The target is a MafI family immunity protein, with the sequence: MYISEVKAELLRLLADSPIASPDVIELVREFVHVGEEGLAFDTLCSSIHEDDLPISRSFYERLVAIAPEVGMEESLDGLEELVREH

The starting design is a 72-residue minibinder: DVRERLRSAYGSLSSLARAGDLDGLAVELERQRSELDRLRTPADPPDVVKAFYGVLPVFAAMLPKQRARRAA

In silico complex, binder last:
Amino acid sequence: MYISEVKAELLRLLADSPIASPDVIELVREFVHVGEEGLAFDTLCSSIHEDDLPISRSFYERLVAIAPEVGMEESLDGLEELVREH
Amino acid sequence: DVRERLRSAYGSLSSLARAGDLDGLAVELERQRSELDRLRTPADPPDVVKAFYGVLPVFAAMLPKQRARRAA
């Protein structure tokens, strides 16, 4: 993926996420803005994990797909357990 | 250099949070706040420093949540 596509997908993932914290939302956007896509992804994943926020299988699969693109596969730890099957 | 230092600071905070080391996280947050204040210029700081100012409240919010979970 091109870097512009990675940035766009991170922002779409944020918008589609269950995250409600304004501080987290702002930080993810700022990390994307300054070219810290890895920290943006880790912040996104860590917030979901910290608050035990439920996510869909398709949302989780999007996280898995982008993790190697930003070099942050370790950020996925613990998130599959938050997947809610419908 | 500055960017690398800020990435390292994020890593330290993240590691402490993932380990559940709440006393360590609280100490590291105060240390990083002091260090960030030393990087601030009288004018507008660089965008990367501004992003890092946003790191502190995100990790600070984890302290009361994790303490509440331990008390339950």

All structures and outcomes described here come from computation, and none is measured by experiment.

The binder's Y10, in helix 1, rests against the target's F31, L39 and D42 and hydrogen-bonds to D42 and T43. If you try Y10K, what outcome for binding do you anticipate?

Essentially no predicted change, so the starting design remains the running best. Lysine keeps the contact with L39 and forms a salt bridge with D42, which may compensate for losing the ring and its hydrogen bonds.

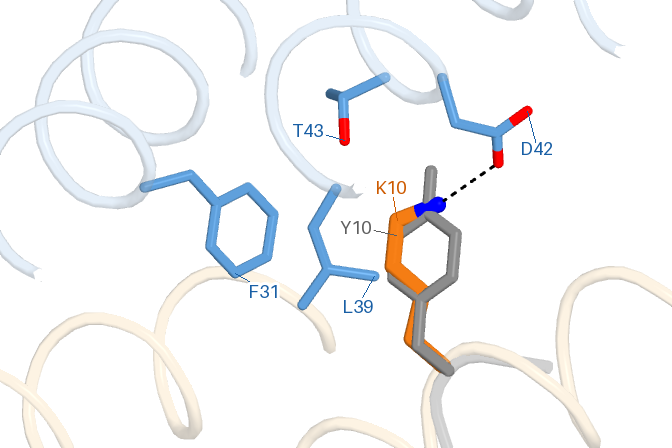
Y10K, with the old side chain in gray, the new one in orange, and the target's F31, L39, D42 and T43 in blue. The close-ups each come from a single predicted structure, whose polar contacts are dashed; some don't hold up in repeat predictions, and the text doesn't count them.

In helix 3, the binder's Q66 touches and hydrogen-bonds to the target's E50. How does the Q66R replacement alter the interaction?

The predicted interaction is greatly enhanced, and this candidate becomes the running best, carrying Q66R forward. R66 makes a salt bridge with E50, while the binder's R69 loses its hydrogen bond to that residue's backbone. A positive charge plausibly suits this acidic patch, though the new bridge alone need not explain so large a gain.

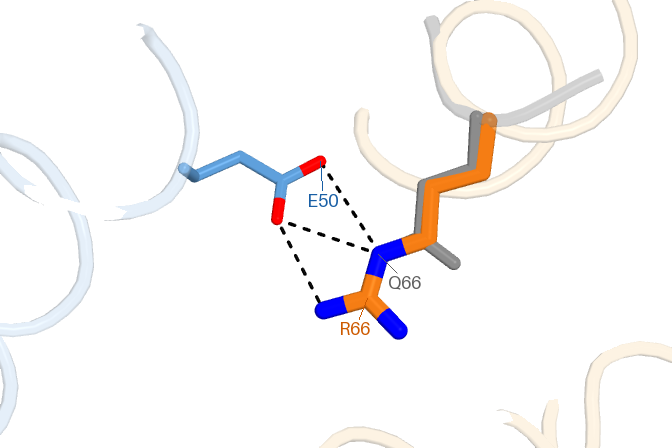
Q66R beside the target's E50.

In the running best, L6 in binder helix 1 lies against the target's F31. Should you worry that L6F might wreck binding?

Yes, binding is predicted to worsen sharply. F6 finds no lasting contact with the target, and the binder's K50 loses its links to the target's E26 and E30. The rigid ring probably cannot fit where leucine sits and shifts the surrounding interface.

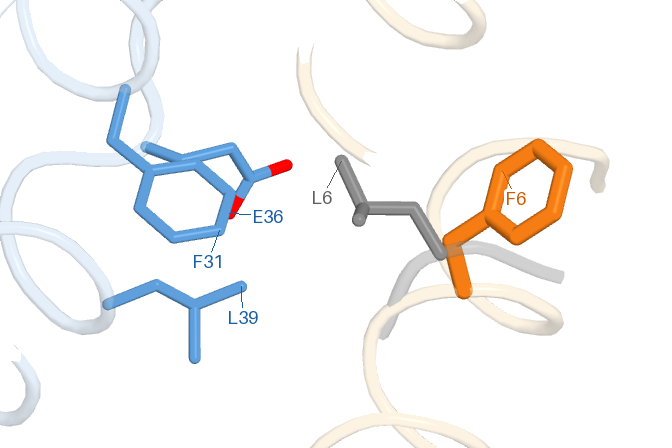
L6F with the target's F31, E36 and L39.

The binder's V58, in helix 3, touches the target's D23, V24 and L27. True or false: V58R strengthens binding?

False; predicted binding is essentially unchanged, and valine stays. Arginine keeps L27 but trades D23 and V24 for contact with the target's S47 and a hydrogen bond to its S46. The gains and losses appear to cancel.

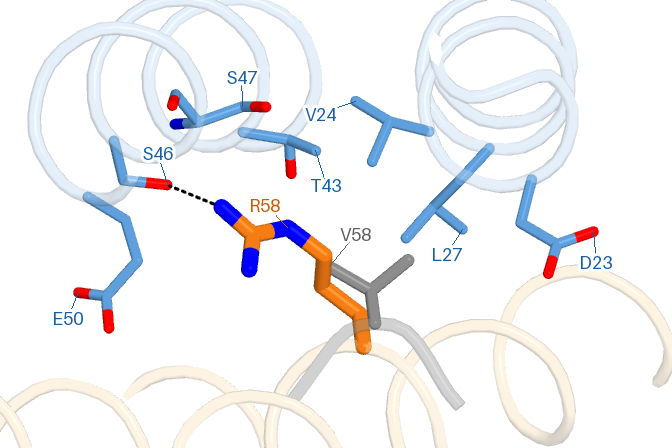
V58R among target residues including D23, V24, L27, S46 and S47.

R66 in binder helix 3 forms a salt bridge with the target's E50. How would R66A change the interaction?

By the prediction, it would hardly change it, and the running best keeps R66. Alanine has no steady contact with the target, so the bridge looks dispensable. The contacts do not explain why arginine does so much better than glutamine yet about as well as alanine.

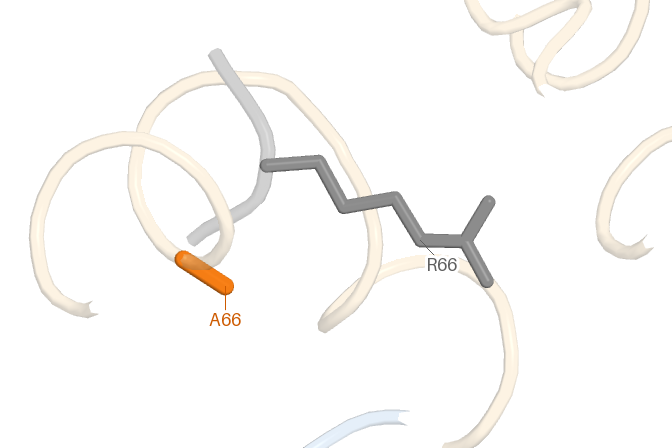
R66A, with the old binder laid onto the new pose and no target residue near enough to draw.

The binder's A51, in helix 3, sits against the target's F31. Is binding worse or better with A51V?

Worse, as modelled. Valine reaches the target's E30 and V34 as well as F31, but the binder's D47, V48 and K50 lose contacts with the target's H33, V34 and E26, respectively. The branched side chain seems to win its own contacts by pushing its neighbors away.

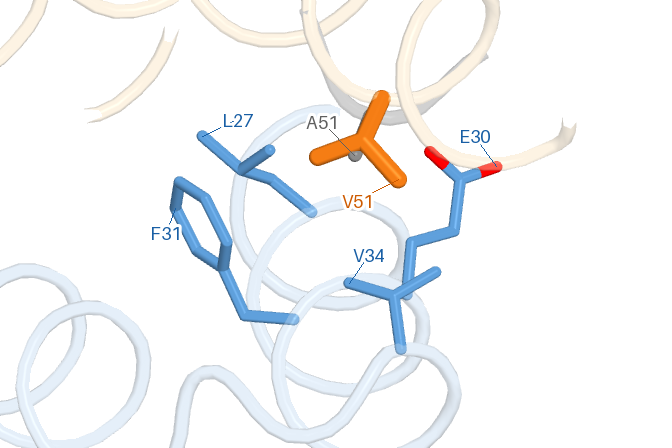
A51V with the target's L27, E30, F31 and V34.

If you try V58T in binder helix 3, where valine meets the target's D23, V24 and L27, what outcome do you anticipate?

Essentially no change in computed binding, and the replacement is not kept. Threonine, similar in shape to valine but more polar, retains only L27. This suggests that touching D23 and V24 from this position contributes little.

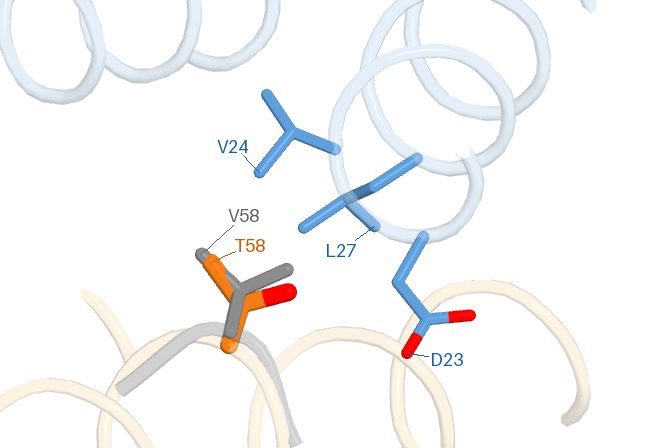
V58T beside the target's D23, V24 and L27.

V58Y puts an aromatic ring in place of the same binder valine, which touches the target's D23, V24 and L27. How does this alter the interaction?

The predicted interaction is diminished. Tyrosine contacts the target's V24, L27 and T43 and hydrogen-bonds to S46 and the backbone of S47. Meanwhile, the binder's K50 parts from the target's E26 and E30. A bulky, rigid ring may be harder to accommodate here than a small or flexible side chain.

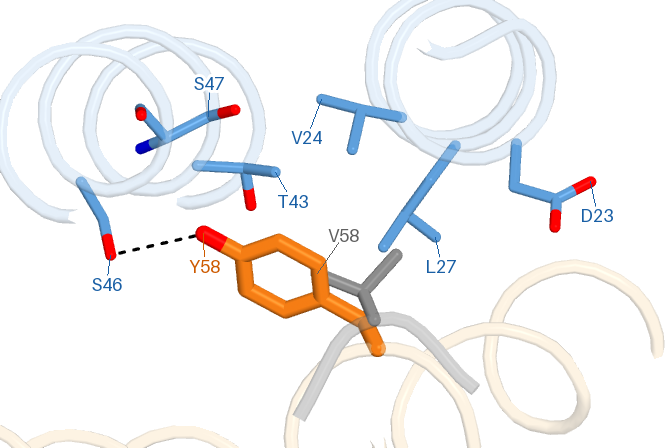
V58Y with the target's D23, V24, L27, T43, S46 and S47.

The methyl group of A51 in binder helix 3 nestles against the target's F31. Is there reason to fear that A51Y will spoil binding?

Yes, binding is predicted to be far worse. Y51 makes no stable target contact, the binder's L6 leaves F31, and its D47 leaves the target's H33. A new salt bridge from the binder's R69 to the target's D52 does not rescue the candidate. Most likely the ring has no room and displaces the binder.

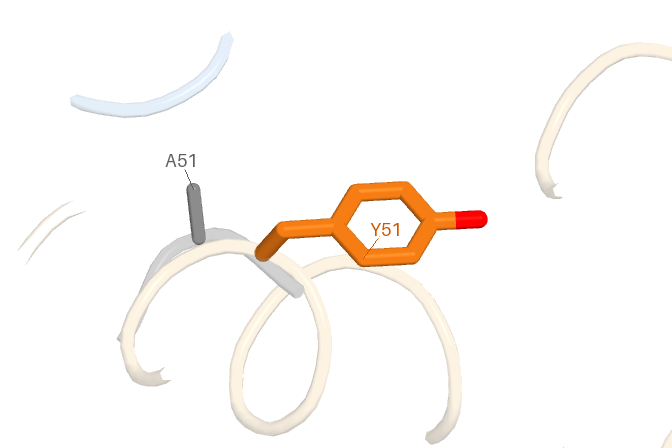
A51Y, with the old binder superimposed on the new pose and no target residue close enough to show.

The binder's R18, in helix 1, forms a salt bridge with the target's D42. True or false: R18K strengthens binding?

False; modelled binding stays about the same, and R18 remains. The shorter lysine only grazes D42. Since losing the bridge costs so little, it is probably a minor support for the interface.

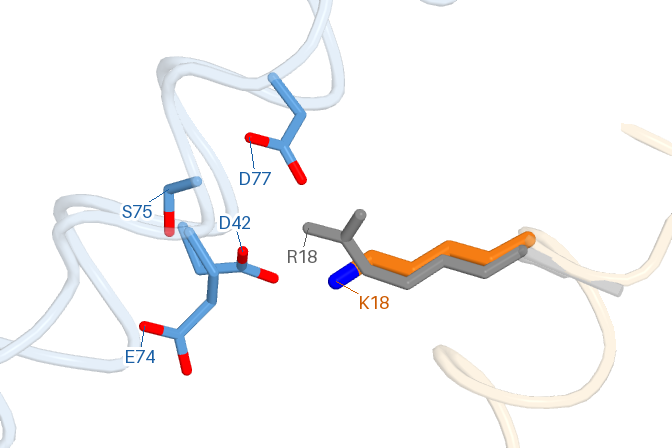
R18K with the target's D42, E74, S75 and D77.

K50 in binder helix 3 makes salt bridges with the target's E26 and E30 and lies along E30. How would K50P change the interaction?

It would be expected to weaken it. Proline has no lasting target contact, and the binder's D47 loses its hold on the target's H33. Besides removing the charge, proline lacks the backbone NH used in helical hydrogen bonding, so it may also distort this stretch of helix.

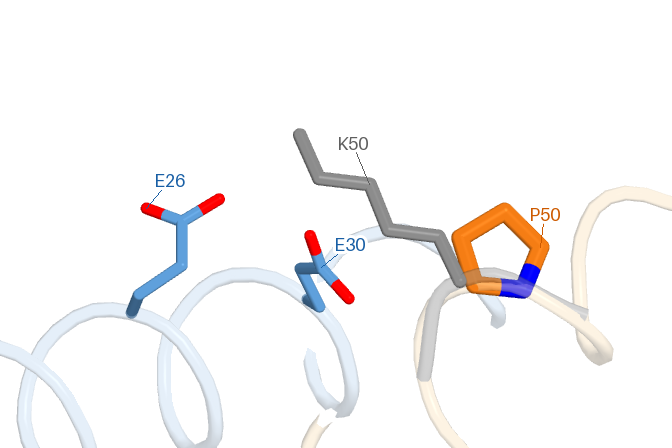
K50P beside the target's E26 and E30.

The binder's Y10, in helix 1, contacts the target's F31, L39 and D42, with hydrogen bonds to D42 and T43. Is binding worse or better with Y10R?

Far worse, in the prediction. This candidate cannot be placed reliably on the target, so there are no trustworthy new contacts to interpret. Lysine is tolerated here in the starting design, which suggests that positive charge alone does not decide the outcome.

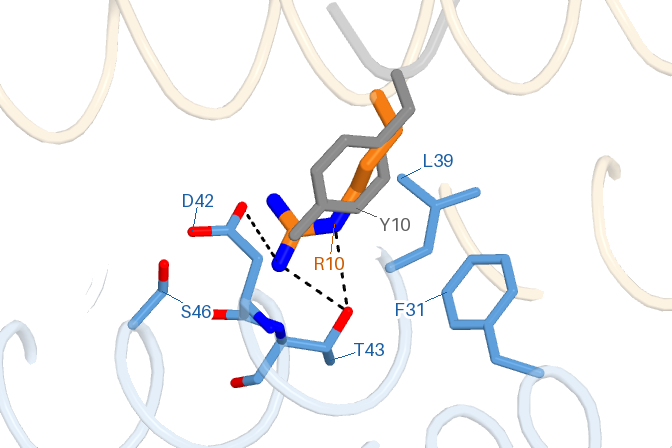
Y10R with the target's F31, L39, D42, T43 and S46.

What do you anticipate from V58P, which puts proline in binder helix 3 where valine touches the target's D23, V24 and L27?

Essentially no predicted change, so the running best stands. Proline keeps D23 and V24 but loses L27, and the binder's K50 loses its bridges to the target's E26 and E30. Such tolerance is surprising within a helix and is not explained by the contacts. It also cautions against blaming other declines solely on lost K50 bridges.

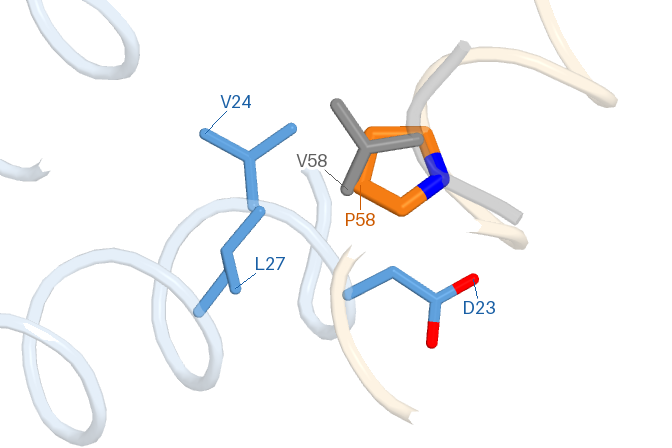
V58P near the target's D23, V24 and L27.

Y10 in binder helix 1 leans on the target's F31, L39 and D42 and hydrogen-bonds to D42 and T43. True or false: Y10F, which removes only the hydroxyl, strengthens binding?

False; predicted binding gets much weaker. Phenylalanine still touches F31, L39, D42 and T43, but the hydrogen bonds are gone. The ring may now cover polar target groups without offering them a partner, whereas tyrosine and lysine each engage D42. Why arginine cannot do likewise remains unclear.

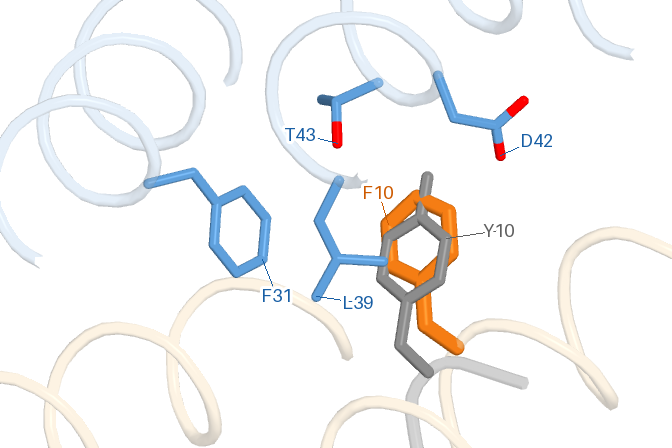
Y10F with the target's F31, L39, D42 and T43.

The binder's G54, in helix 3, has only glancing contact with the target's L27. How would G54N change the interaction?

It is predicted to weaken it greatly, even though asparagine gains a hydrogen bond to the target's E30. The contacts do not account for the loss. One possibility is that glycine lets the helix approach the target closely, leaving too little space for asparagine.

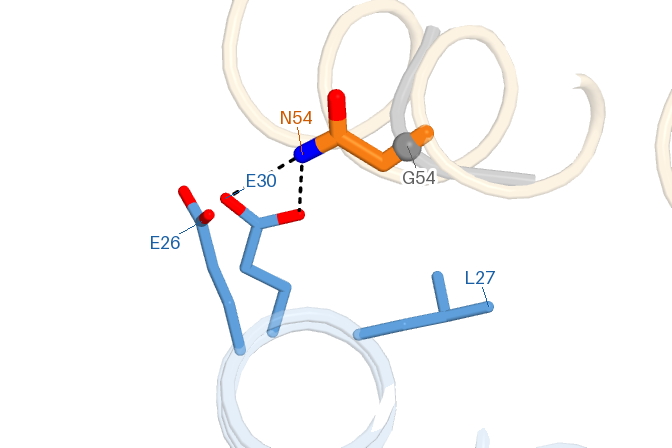
G54N beside the target's E26, L27 and E30.

The binder's R66, in helix 3, pairs its charge with the target's E50. Is binding worse or better with R66K?

Worse, as computed. Lysine touches E50 and preserves the salt bridge, and the binder's R69 regains its hydrogen bond to the E50 backbone. These contacts offer no reason for a decline, especially since alanine holds its own here with no bridge at all.

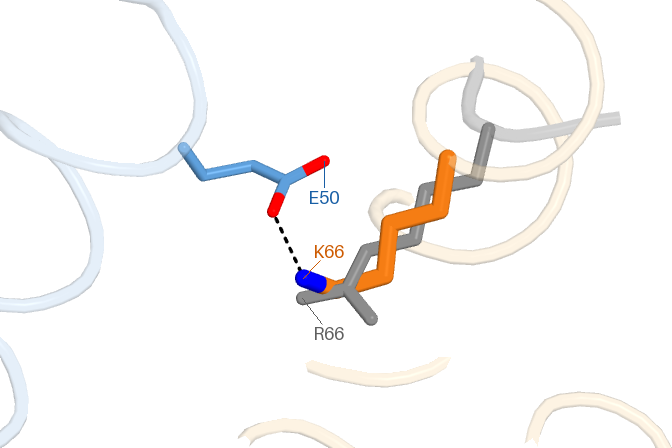
R66K next to the target's E50.

A51S adds a hydroxyl to the alanine in binder helix 3 that meets the target's F31. Should you worry about binding?

Yes, a large decline is predicted. Serine still touches F31, but the binder's V48 loses the target's V34, while its R3 gains contact with the target's E36. Burying a hydroxyl against a hydrophobic surface is probably costly. Taken with valine and tyrosine, this points to a site suited to something both small and nonpolar.

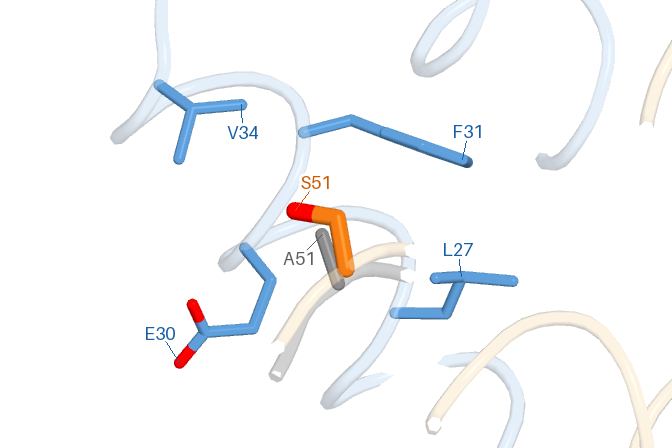
A51S with the target's L27, E30, F31 and V34.

The binder's R7, in helix 1, lies along the target's E36 and forms a salt bridge with it. True or false: R7I strengthens binding?

False; modelled binding is much weaker. Isoleucine still touches E36 but cannot pair with its charge. The binder's L6 also loses the target's F31, and its K50 loses contacts with E26 and E30. The R7 bridge may therefore help hold the wider interface in register.

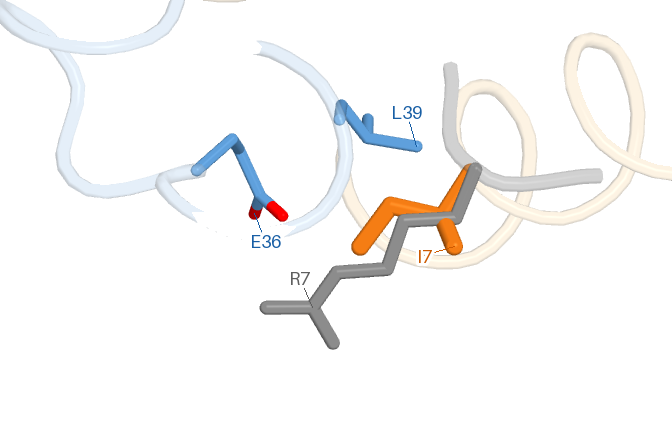
R7I beside the target's E36 and L39.

K50 in binder helix 3 bridges to the target's E26 and E30 and rests against E30. How does the K50R replacement alter the interaction?

The predicted interaction is enhanced, and this candidate becomes the running best. Arginine keeps the close contact and salt bridge with E30 while giving up E26. Its broad, flat guanidinium group may engage E30 more favorably than lysine does, though the contacts alone do not show why it gains.

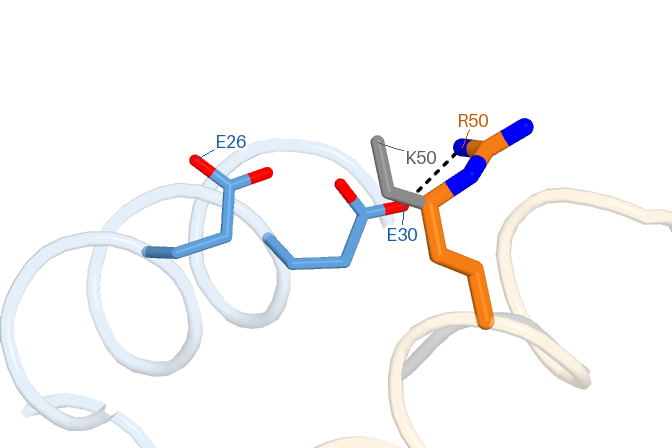
K50R with the target's E26 and E30.

The best design overall carries Q66R and K50R. It is predicted to bind far better than the starting design, with a confidently modelled interface.

Its sequence is: DVRERLRSAYGSLSSLARAGDLDGLAVELERQRSELDRLRTPADPPDVVRAFYGVLPVFAAMLPKRRARRAA

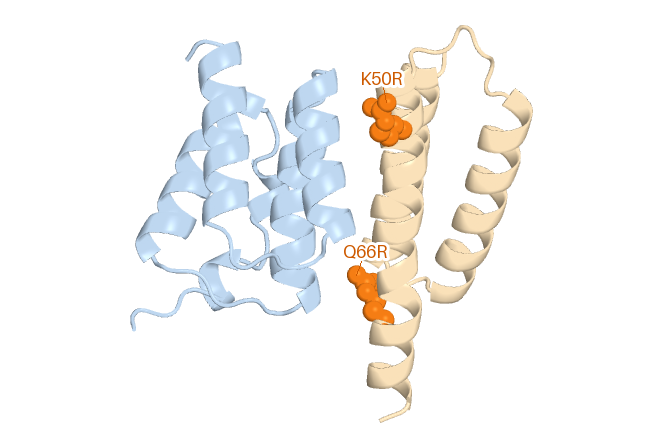
The whole final complex, with the target in pale blue, the binder in pale orange, and the side chains from K50R and Q66R as orange spheres.

For this target, the predictions favor a binder with a snug nonpolar center and positive charges around it. The binder's L6, Y10, A51 and V55 gather around the target's F31. Leucine is preferred to phenylalanine at position 6, alanine to larger or polar residues at 51, and glycine to asparagine at 54. Position 10 is well served by tyrosine, which combines a ring with hydrogen bonds to the target's D42 and T43; lysine is the only tolerated alternative among those tried.

Around that center, the predictions favor arginine at binder positions 7, 50 and 66, facing the target's E36, E30 and E50, although alanine does about as well at 66. The binder's R3, K65 and R69 also form modelled salt bridges, but their importance, like that of V55, is untested. There is more freedom at position 18, which accepts lysine, and at 58, which accepts arginine, threonine and proline.

The predictions argue against aromatic rings at binder positions 6, 51 and 58, phenylalanine or arginine at 10, isoleucine at 7, and proline at 50. They also warn against treating lysine and arginine as interchangeable, or assuming that a side chain with more contacts makes a better design.